Nanobody design against the endoribonuclease YbeY

The target is YbeY from Bacillota, an endoribonuclease involved in ribosomal RNA maturation. The modelled binding site spans a sheet of strands and its neighbouring helices and loops.

Target sequence: MCMSVYIEWLYGDQTSDLNPIIEKAIKSSLAYEGVHEPVELSVTIMSSDEIQEINLDQRGINKPTDVLSFPMVNILIGEQFNQALQHEPKNPETDEVYIGDIVISWDKVIEQSNLYGHSRERELSFLVVHSMLHLMGYDHETEEEETMMIQKQKEILKDMGMER

The binder is a nanobody of 117 residues, with binding loops CDR1, CDR2 and CDR3.

Starting sequence: QVQLQESGGGLVQPGGSLRLSCAASGFTLSRRNMRWYRQAPGEEREFVAFILRSIGWTNYADSVKGRFTISRDNGKNTLYLQMNSLKPEDTAVYFCVAILPGSSESWGQGTQVTVSS

The two are predicted to dock like this:
Amino acid sequence: MCMSVYIEWLYGDQTSDLNPIIEKAIKSSLAYEGVHEPVELSVTIMSSDEIQEINLDQRGINKPTDVLSFPMVNILIGEQFNQALQHEPKNPETDEVYIGDIVISWDKVIEQSNLYGHSRERELSFLVVHSMLHLMGYDHETEEEETMMIQKQKEILKDMGMER
Amino acid sequence: QVQLQESGGGLVQPGGSLRLSCAASGFTLSRRNMRWYRQAPGEEREFVAFILRSIGWTNYADSVKGRFTISRDNGKNTLYLQMNSLKPEDTAVYFCVAILPGSSESWGQGTQVTVSS
């Protein structure tokens, strides 16, 4: 219910028709993980050149990528995301916790949707869901973590009415 | 209520510098991605600069890259645009912009920058 999403299109399709899909992906991810506390985050859509610059600066990798996530919630060892939210500073106007930023390459959305044979909407939804799991503390460094994230992503997309 | 007030504009010779300020009230500026736009007479509004909230990554229009610097002072709740090596083509009203939830925008009233010999 209490969610603020700041969506910015630096590059790509100038239509805002895709913003509801981004919002739905975020809401579905939060609902799937049982997050009821007020949160805020941003999603910024950019070119592959722009995200490559960020990837180099932040991770030392001079290559474009499809999405980067910048989690801002400090999850302590043994703590669940919902517990961690209780310790984070809140926006004094809204009581929302800033959970992070998502940046997405529009070029990669186009490229990957064509490569995999599904819509831009589905590809965008997938990247947003993937990034939301990262903001909520999931990772895929091990095979077990990867399998769990893949399963969660599939279930969230199914809940959204996206095709399997 | 979200309010943005630009200042620091004026008349300057080509090659000169100005620093624009945007004082924010009704929200914490560091909790938002922020932008500068400009509008010359008879033209559409043009993107100038962007700062990403979390990591402070900045992005600029090609026409100003290397000459303009966006920054913020969280203690003063103020956004800045440092403009160096100004050209007559930079003559415009400059606006700071905050994105509201759902991609709505809150715009300041603007400050005039005039670059003329």

Numbering runs sequentially along each chain, not by an antibody scheme. All structures and binding effects here come from computation, not experiment. Each step changes the binder and is compared with the reference, the best design so far. Changes carry forward only when they make a new reference.

Step 1. Problem: Ile99 in CDR3 rests against target Tyr6 and Glu8. Does Ile99→Val give tighter, looser or the same predicted binding? Solution: About the same. Valine keeps both contacts, and binder Asn33 gains a hydrogen bond to target Ser42. The extra carbon of isoleucine seems dispensable.

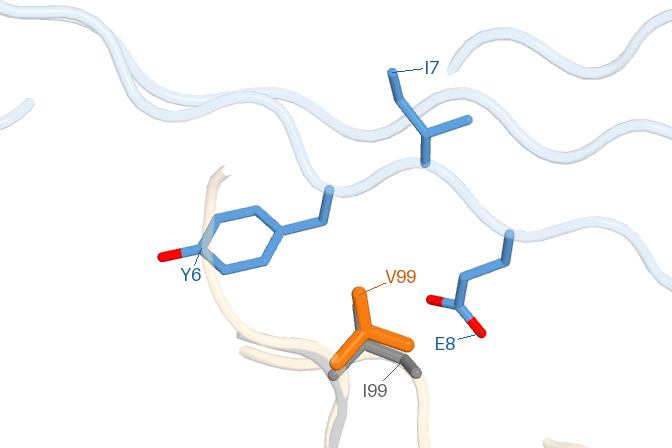
Ile99→Val beside target Tyr6, Ile7 and Glu8, with the old side chain gray, the new one orange and target residues blue. The close-ups each come from a single predicted structure, whose polar contacts are dashed; some don't hold up in repeat predictions, and the text doesn't count them.

Step 2. Problem: Arg35 in CDR1 forms a salt bridge with target Glu8. Is Arg35→Tyr beneficial, detrimental or neutral? Solution: Detrimental to predicted binding. Tyrosine touches Glu8 and hydrogen bonds to it, but a neutral hydroxyl probably cannot replace the pairing of opposite charges.

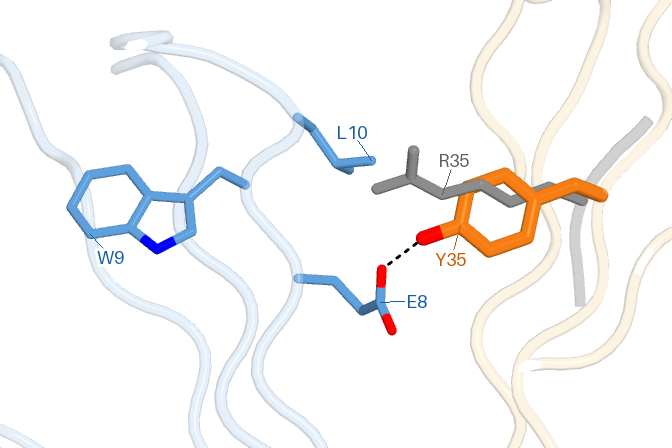
Arg35→Tyr beside target Glu8, Trp9 and Leu10.

Step 3. Problem: Arg32 in CDR1 lies against target Tyr6 and hydrogen bonds to it. In CDR2, Arg53 pairs with target Glu40 and touches Tyr98, while Trp57 covers target Leu10, Met46, Glu50, Glu53 and Ile54. How do Arg32→Trp, Arg53→Leu and Trp57→Asn together affect complex formation? Solution: It is predicted to be strongly disfavoured. The binder has no reliable placement, so its new contacts are unknown. Losing two charges and a broad ring may explain this, but no single change can be blamed.

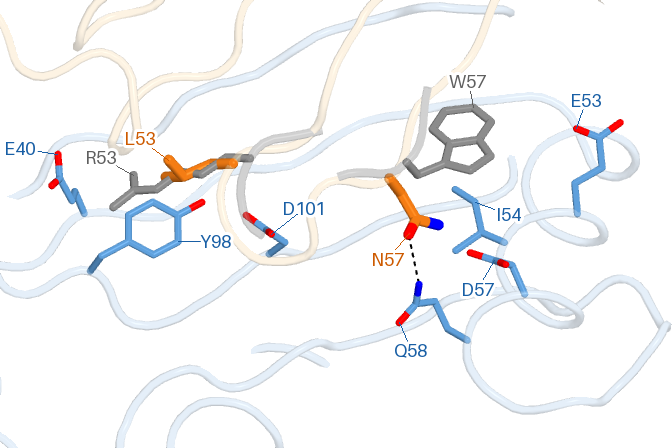
Trp57→Asn and Arg53→Leu with target Glu40, Glu53, Ile54, Tyr98 and Asp101.

Step 4. Problem: Ser103 in CDR3 hydrogen bonds to target Asn19. What is the verdict on Ser103→Gly: tighter, looser or the same? Solution: About the same, as modelled. Glycine only grazes target Ile7 and Asn19, but the backbone of binder Gly102 now bonds to Asn19, perhaps compensating.

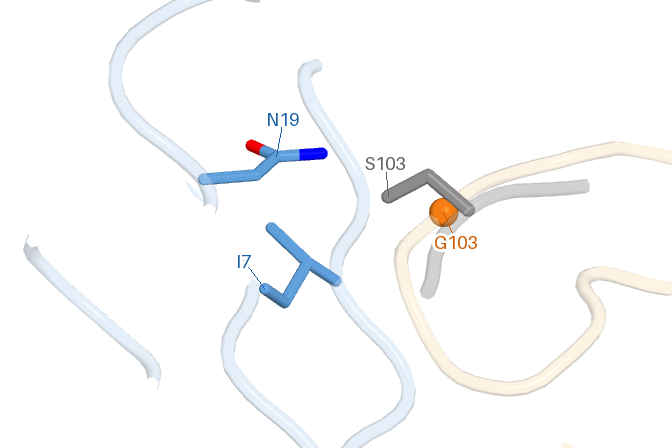
Ser103→Gly beside target Ile7 and Asn19.

Step 5. Problem: Arg32 meets target Tyr6 through both packing and a hydrogen bond. Which label fits Arg32→Tyr: beneficial, detrimental or neutral? Solution: Detrimental, by prediction. The ring still touches Tyr6 but lacks the hydrogen bond, and binder Leu52 leaves target Val103. These losses seem to outweigh a new salt bridge from binder Arg53 to target Asp101.

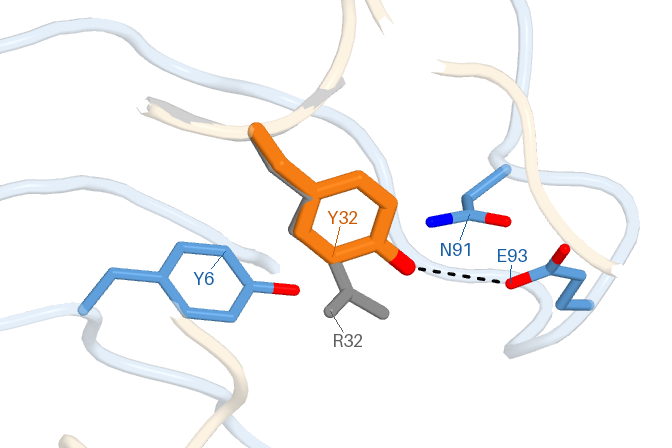
Arg32→Tyr near target Tyr6, Asn91 and Glu93.

Step 6. Problem: The reference still has Ser103 bonded to target Asn19. What does Ser103→Met do to complex formation? Solution: It is predicted to be disfavoured. Methionine leans on Asn19 without a hydrogen bond. Since glycine is tolerated, the likely problem is a long, greasy side chain beside a polar amide, with nothing replacing the bond.

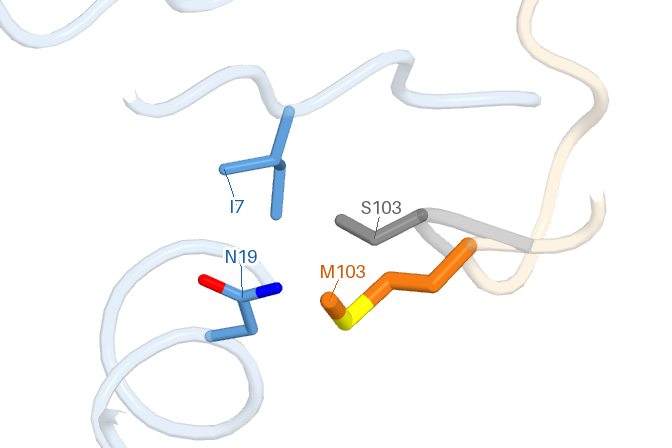
Ser103→Met beside target Ile7 and Asn19.

Step 7. Problem: Ile99 contacts target Tyr6 and Glu8. Is binding tighter, looser or the same with Ile99→Met? Solution: The prediction is about the same. Methionine keeps only the Glu8 contact, while binder Arg53 gains a salt bridge to target Asp101. The position appears to accept several nonpolar shapes.

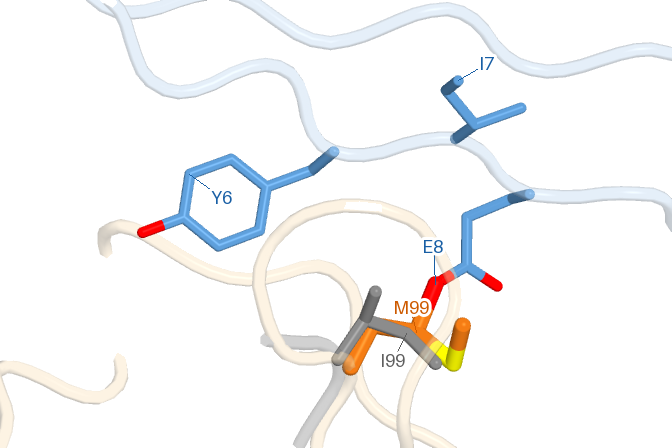
Ile99→Met beside target Tyr6, Ile7 and Glu8.

Step 8. Problem: Leu100 in CDR3 only brushes target Tyr6. Would you call Leu100→Glu beneficial, detrimental or neutral? Solution: Roughly neutral for computed binding. Glutamate is just as peripheral, which probably makes its charge harmless. Elsewhere, binder Arg35 settles against target Glu8, binder Arg53 pairs with target Asp101, and binder Trp57 leaves target Met46.

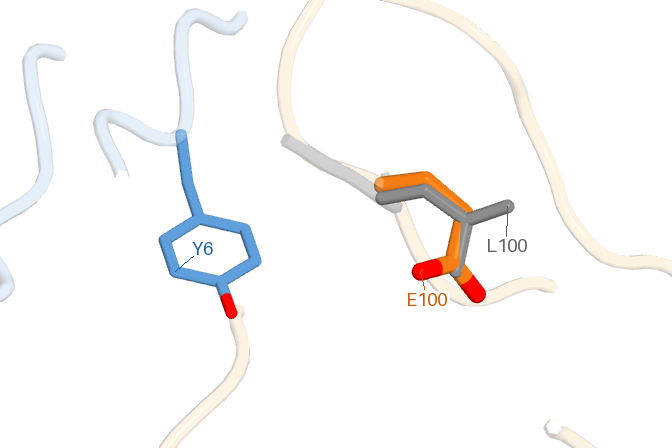
Leu100→Glu near target Tyr6.

Step 9. Problem: Thr28 in CDR1 has no lasting target contact. Ser54 in CDR2 touches target Asp101 and bonds to it through backbone and side chain, and Ser103 bonds to target Asn19. How do Thr28→Ala, Ser54→Pro and Ser103→Gly together affect complex formation? Solution: It is predicted to be favoured, and all three enter the new reference. Pro54 gives up the hydrogen bonds and sits against target Phe70 and Asp101, while Ala28 and Gly103 make no steady contact. Binder Leu52, Arg53 and Ile55 gain contacts with target Thr44, Asp101 (a salt bridge) and Ile54, respectively. Proline may brace CDR2 in a useful shape, but its contribution is not isolated.

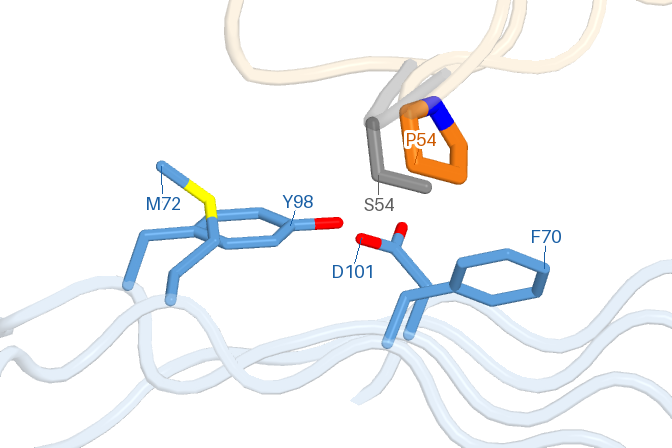
Ser54→Pro among target Phe70, Met72, Tyr98 and Asp101.

Step 10. Problem: Trp57 now covers target Leu10, Met46, Glu50 and Ile54 and hydrogen bonds to target Glu53. Does Trp57→Tyr bind tighter, looser or the same? Solution: Much looser, in the prediction. Tyrosine keeps Glu53 and Ile54 but loses the other three, and binder Leu52 and Ile55 each lose a contact. A single ring seems too small to span this patch.

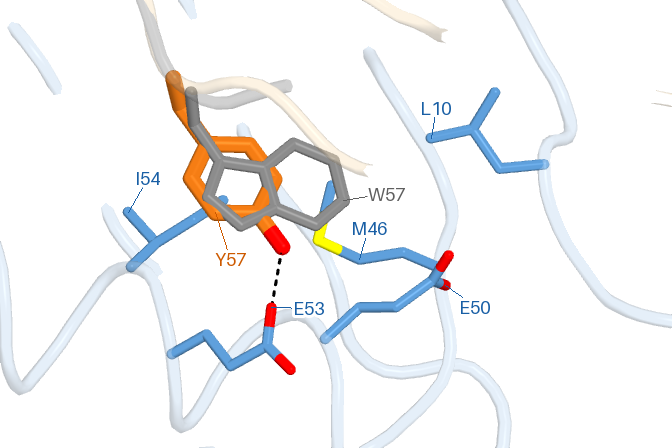
Trp57→Tyr with target Leu10, Met46, Glu50, Glu53 and Ile54.

Step 11. Problem: In the current reference, Ile99 rests only on target Glu8. Is Ile99→Val beneficial, detrimental or neutral here? Solution: Predicted to be beneficial, so valine joins the reference. It touches both target Tyr6 and Glu8. The same change makes little difference in step 1, probably because isoleucine already reaches Tyr6 there. A change's value can depend on the rest of the design.

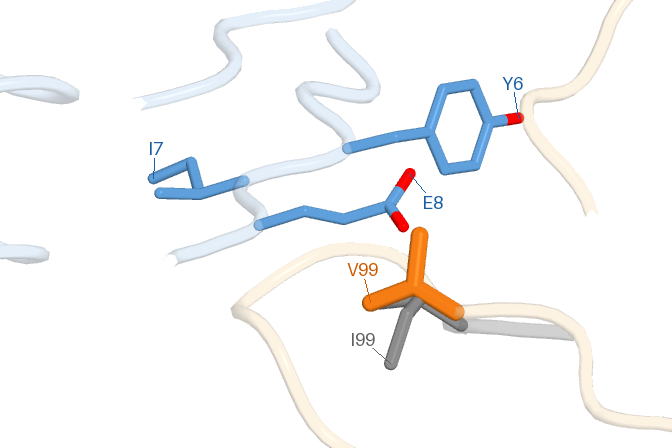
Ile99→Val beside target Tyr6, Ile7 and Glu8.

Step 12. Problem: Pro54 sits against target Phe70 and Asp101. What does Pro54→Val mean for complex formation? Solution: It is predicted to be disfavoured. Valine keeps both contacts, but neighbouring binder Arg53 loses its packing against target Met72 and Asp101. Proline's constrained backbone may help position that arginine.

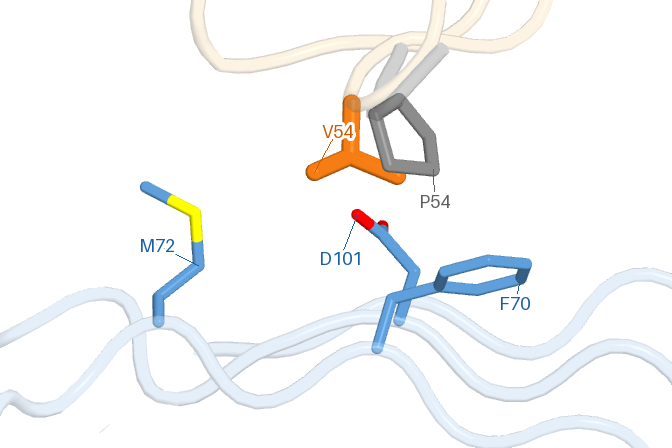
Pro54→Val with target Phe70, Met72 and Asp101.

Step 13. Problem: Arg31 in CDR1 pairs with target Glu40 and touches Asn91 and Tyr98. Arg35 pairs with target Glu8, and Leu52 in CDR2 contacts target Thr44 and Val103. Is binding tighter, looser or the same with Arg31→Lys, Arg35→His and Leu52→Ser? Solution: Far looser, as computed, with no dependable binding arrangement. Histidine is shorter than arginine and mostly uncharged, and serine offers little nonpolar surface. Either could matter, but the three effects cannot be separated.

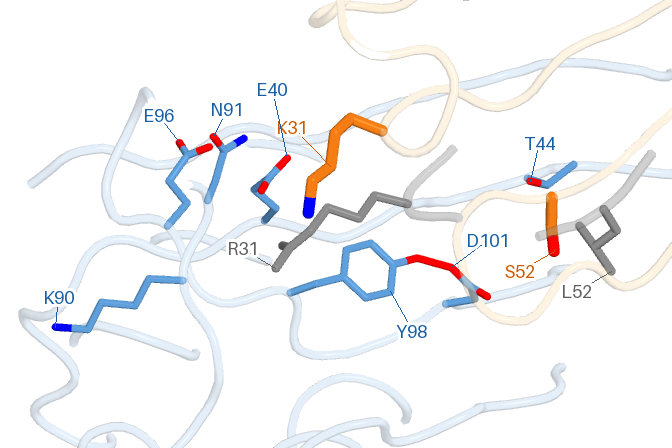
Arg31→Lys and Leu52→Ser with target Glu40, Thr44, Asn91 and Tyr98.

Step 14. Problem: Gly102 in CDR3 makes a backbone-to-backbone hydrogen bond with target Val5. Is Gly102→Asn beneficial, detrimental or neutral? Solution: Detrimental, in the model. Asparagine holds no steady contact. Binder Val99 leaves target Tyr6, and binder Arg53 leaves target Met72 while gaining a salt bridge to target Glu40. Glycine's flexibility and lack of a side chain probably let the loop approach the strand.

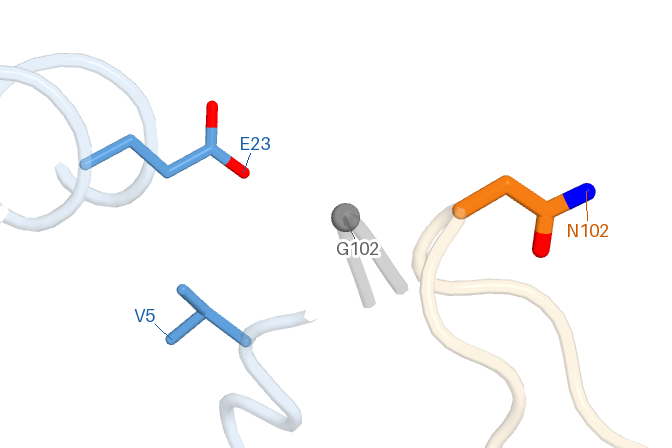
Gly102→Asn near target Val5 and Glu23.

Step 15. Problem: Ile55 in CDR2 touches target Ile54, Gln58 and Phe70. How does Ile55→Thr affect complex formation? Solution: It is predicted to be favoured, and threonine enters the reference. It keeps Gln58 and Phe70 but loses Ile54, so the contacts do not explain the gain. A smaller, more polar side chain may suit the neighbourhood of Gln58.

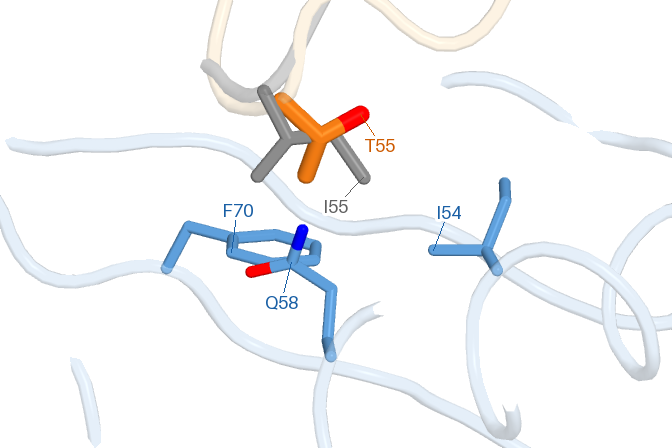
Ile55→Thr with target Ile54, Gln58 and Phe70.

Step 16. Problem: Phe50 in CDR2 lies against target Leu10. What is the verdict on Phe50→Leu: tighter, looser or the same? Solution: Predicted to be looser. Leucine still meets Leu10, but binder Leu52, Arg53 and Trp57 lose target Val103, Met72 and Leu10, respectively, though Trp57 gains packing on target Glu53. The aromatic ring probably supports the surrounding loop.

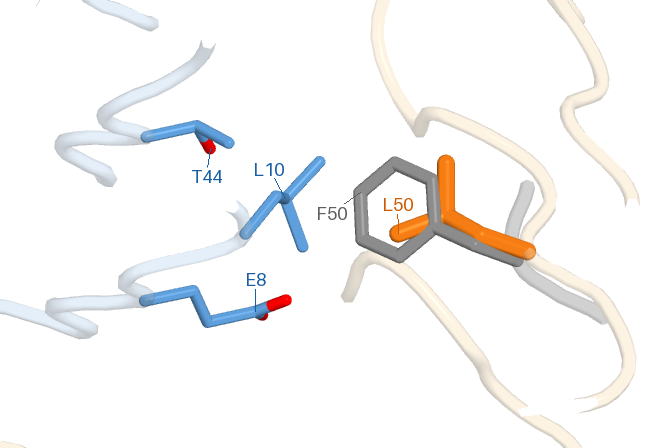
Phe50→Leu with target Glu8, Leu10 and Thr44.

Step 17. Problem: Arg31 pairs with target Glu40, bonds to the backbone of target Pro89 and Glu96, and touches target Asn91 and Tyr98. Is Arg31→Thr beneficial, detrimental or neutral? Solution: About neutral for predicted binding, so arginine stays. Threonine keeps only Tyr98, and the contacts do not explain why so little changes. Polar bonds exposed to water may contribute less than their appearance suggests.

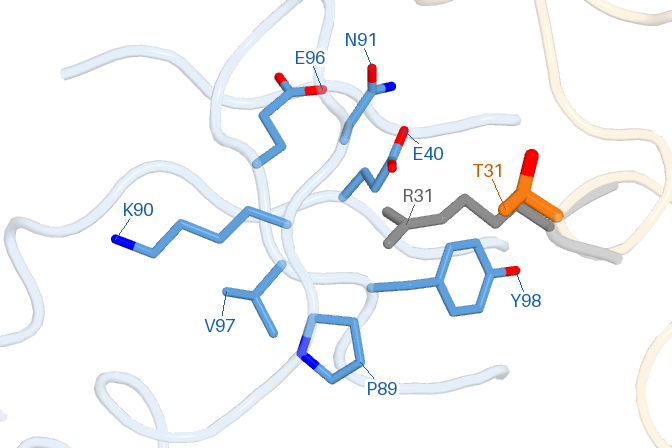
Arg31→Thr with target Glu40, Pro89, Asn91, Glu96 and Tyr98.

The best design overall is the reference from step 15, carrying Thr28→Ala, Ser54→Pro, Ile55→Thr, Ile99→Val and Ser103→Gly. Its predicted binding is far better than that of the start, and its interface is modelled with confidence.

Final sequence: QVQLQESGGGLVQPGGSLRLSCAASGFALSRRNMRWYRQAPGEEREFVAFILRPTGWTNYADSVKGRFTISRDNGKNTLYLQMNSLKPEDTAVYFCVAVLPGGSESWGQGTQVTVSS

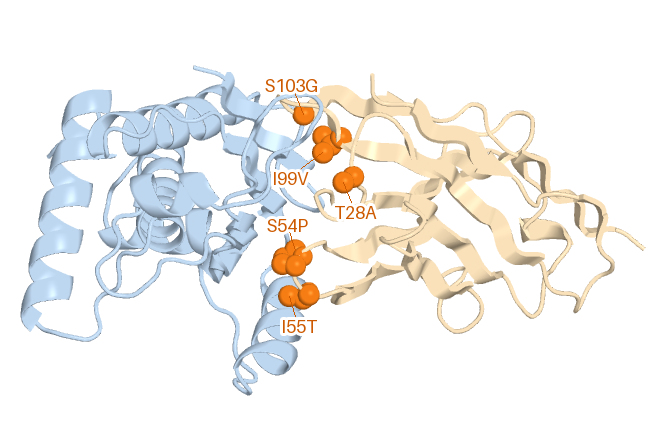
The whole final complex, with the target pale blue, the binder pale orange and side chains that differ from the start as orange spheres.

What does YbeY want from a binder? In CDR2, the predictions favour a broad tryptophan at 57 spanning target Leu10, Met46 and Ile54, with an aromatic Phe50 nearby. They prefer rigid Pro54 and compact Thr55 against target Phe70. Binder Leu52 and Arg53 also sit in the interface, though neither is changed alone. In CDR1, they favour a positive Arg35 opposite target Glu8 and a hydrogen-bonding Arg32 on target Tyr6. In CDR3, they favour a small nonpolar Val99, Gly102 against the backbone of target Val5, and glycine or serine at 103. Binder positions 31 and 100 tolerate the single changes tried.

The predictions argue against smaller side chains at binder positions 50 and 57, tyrosine in place of Arg32 or Arg35, valine in place of Pro54, and added bulk at 102 or 103.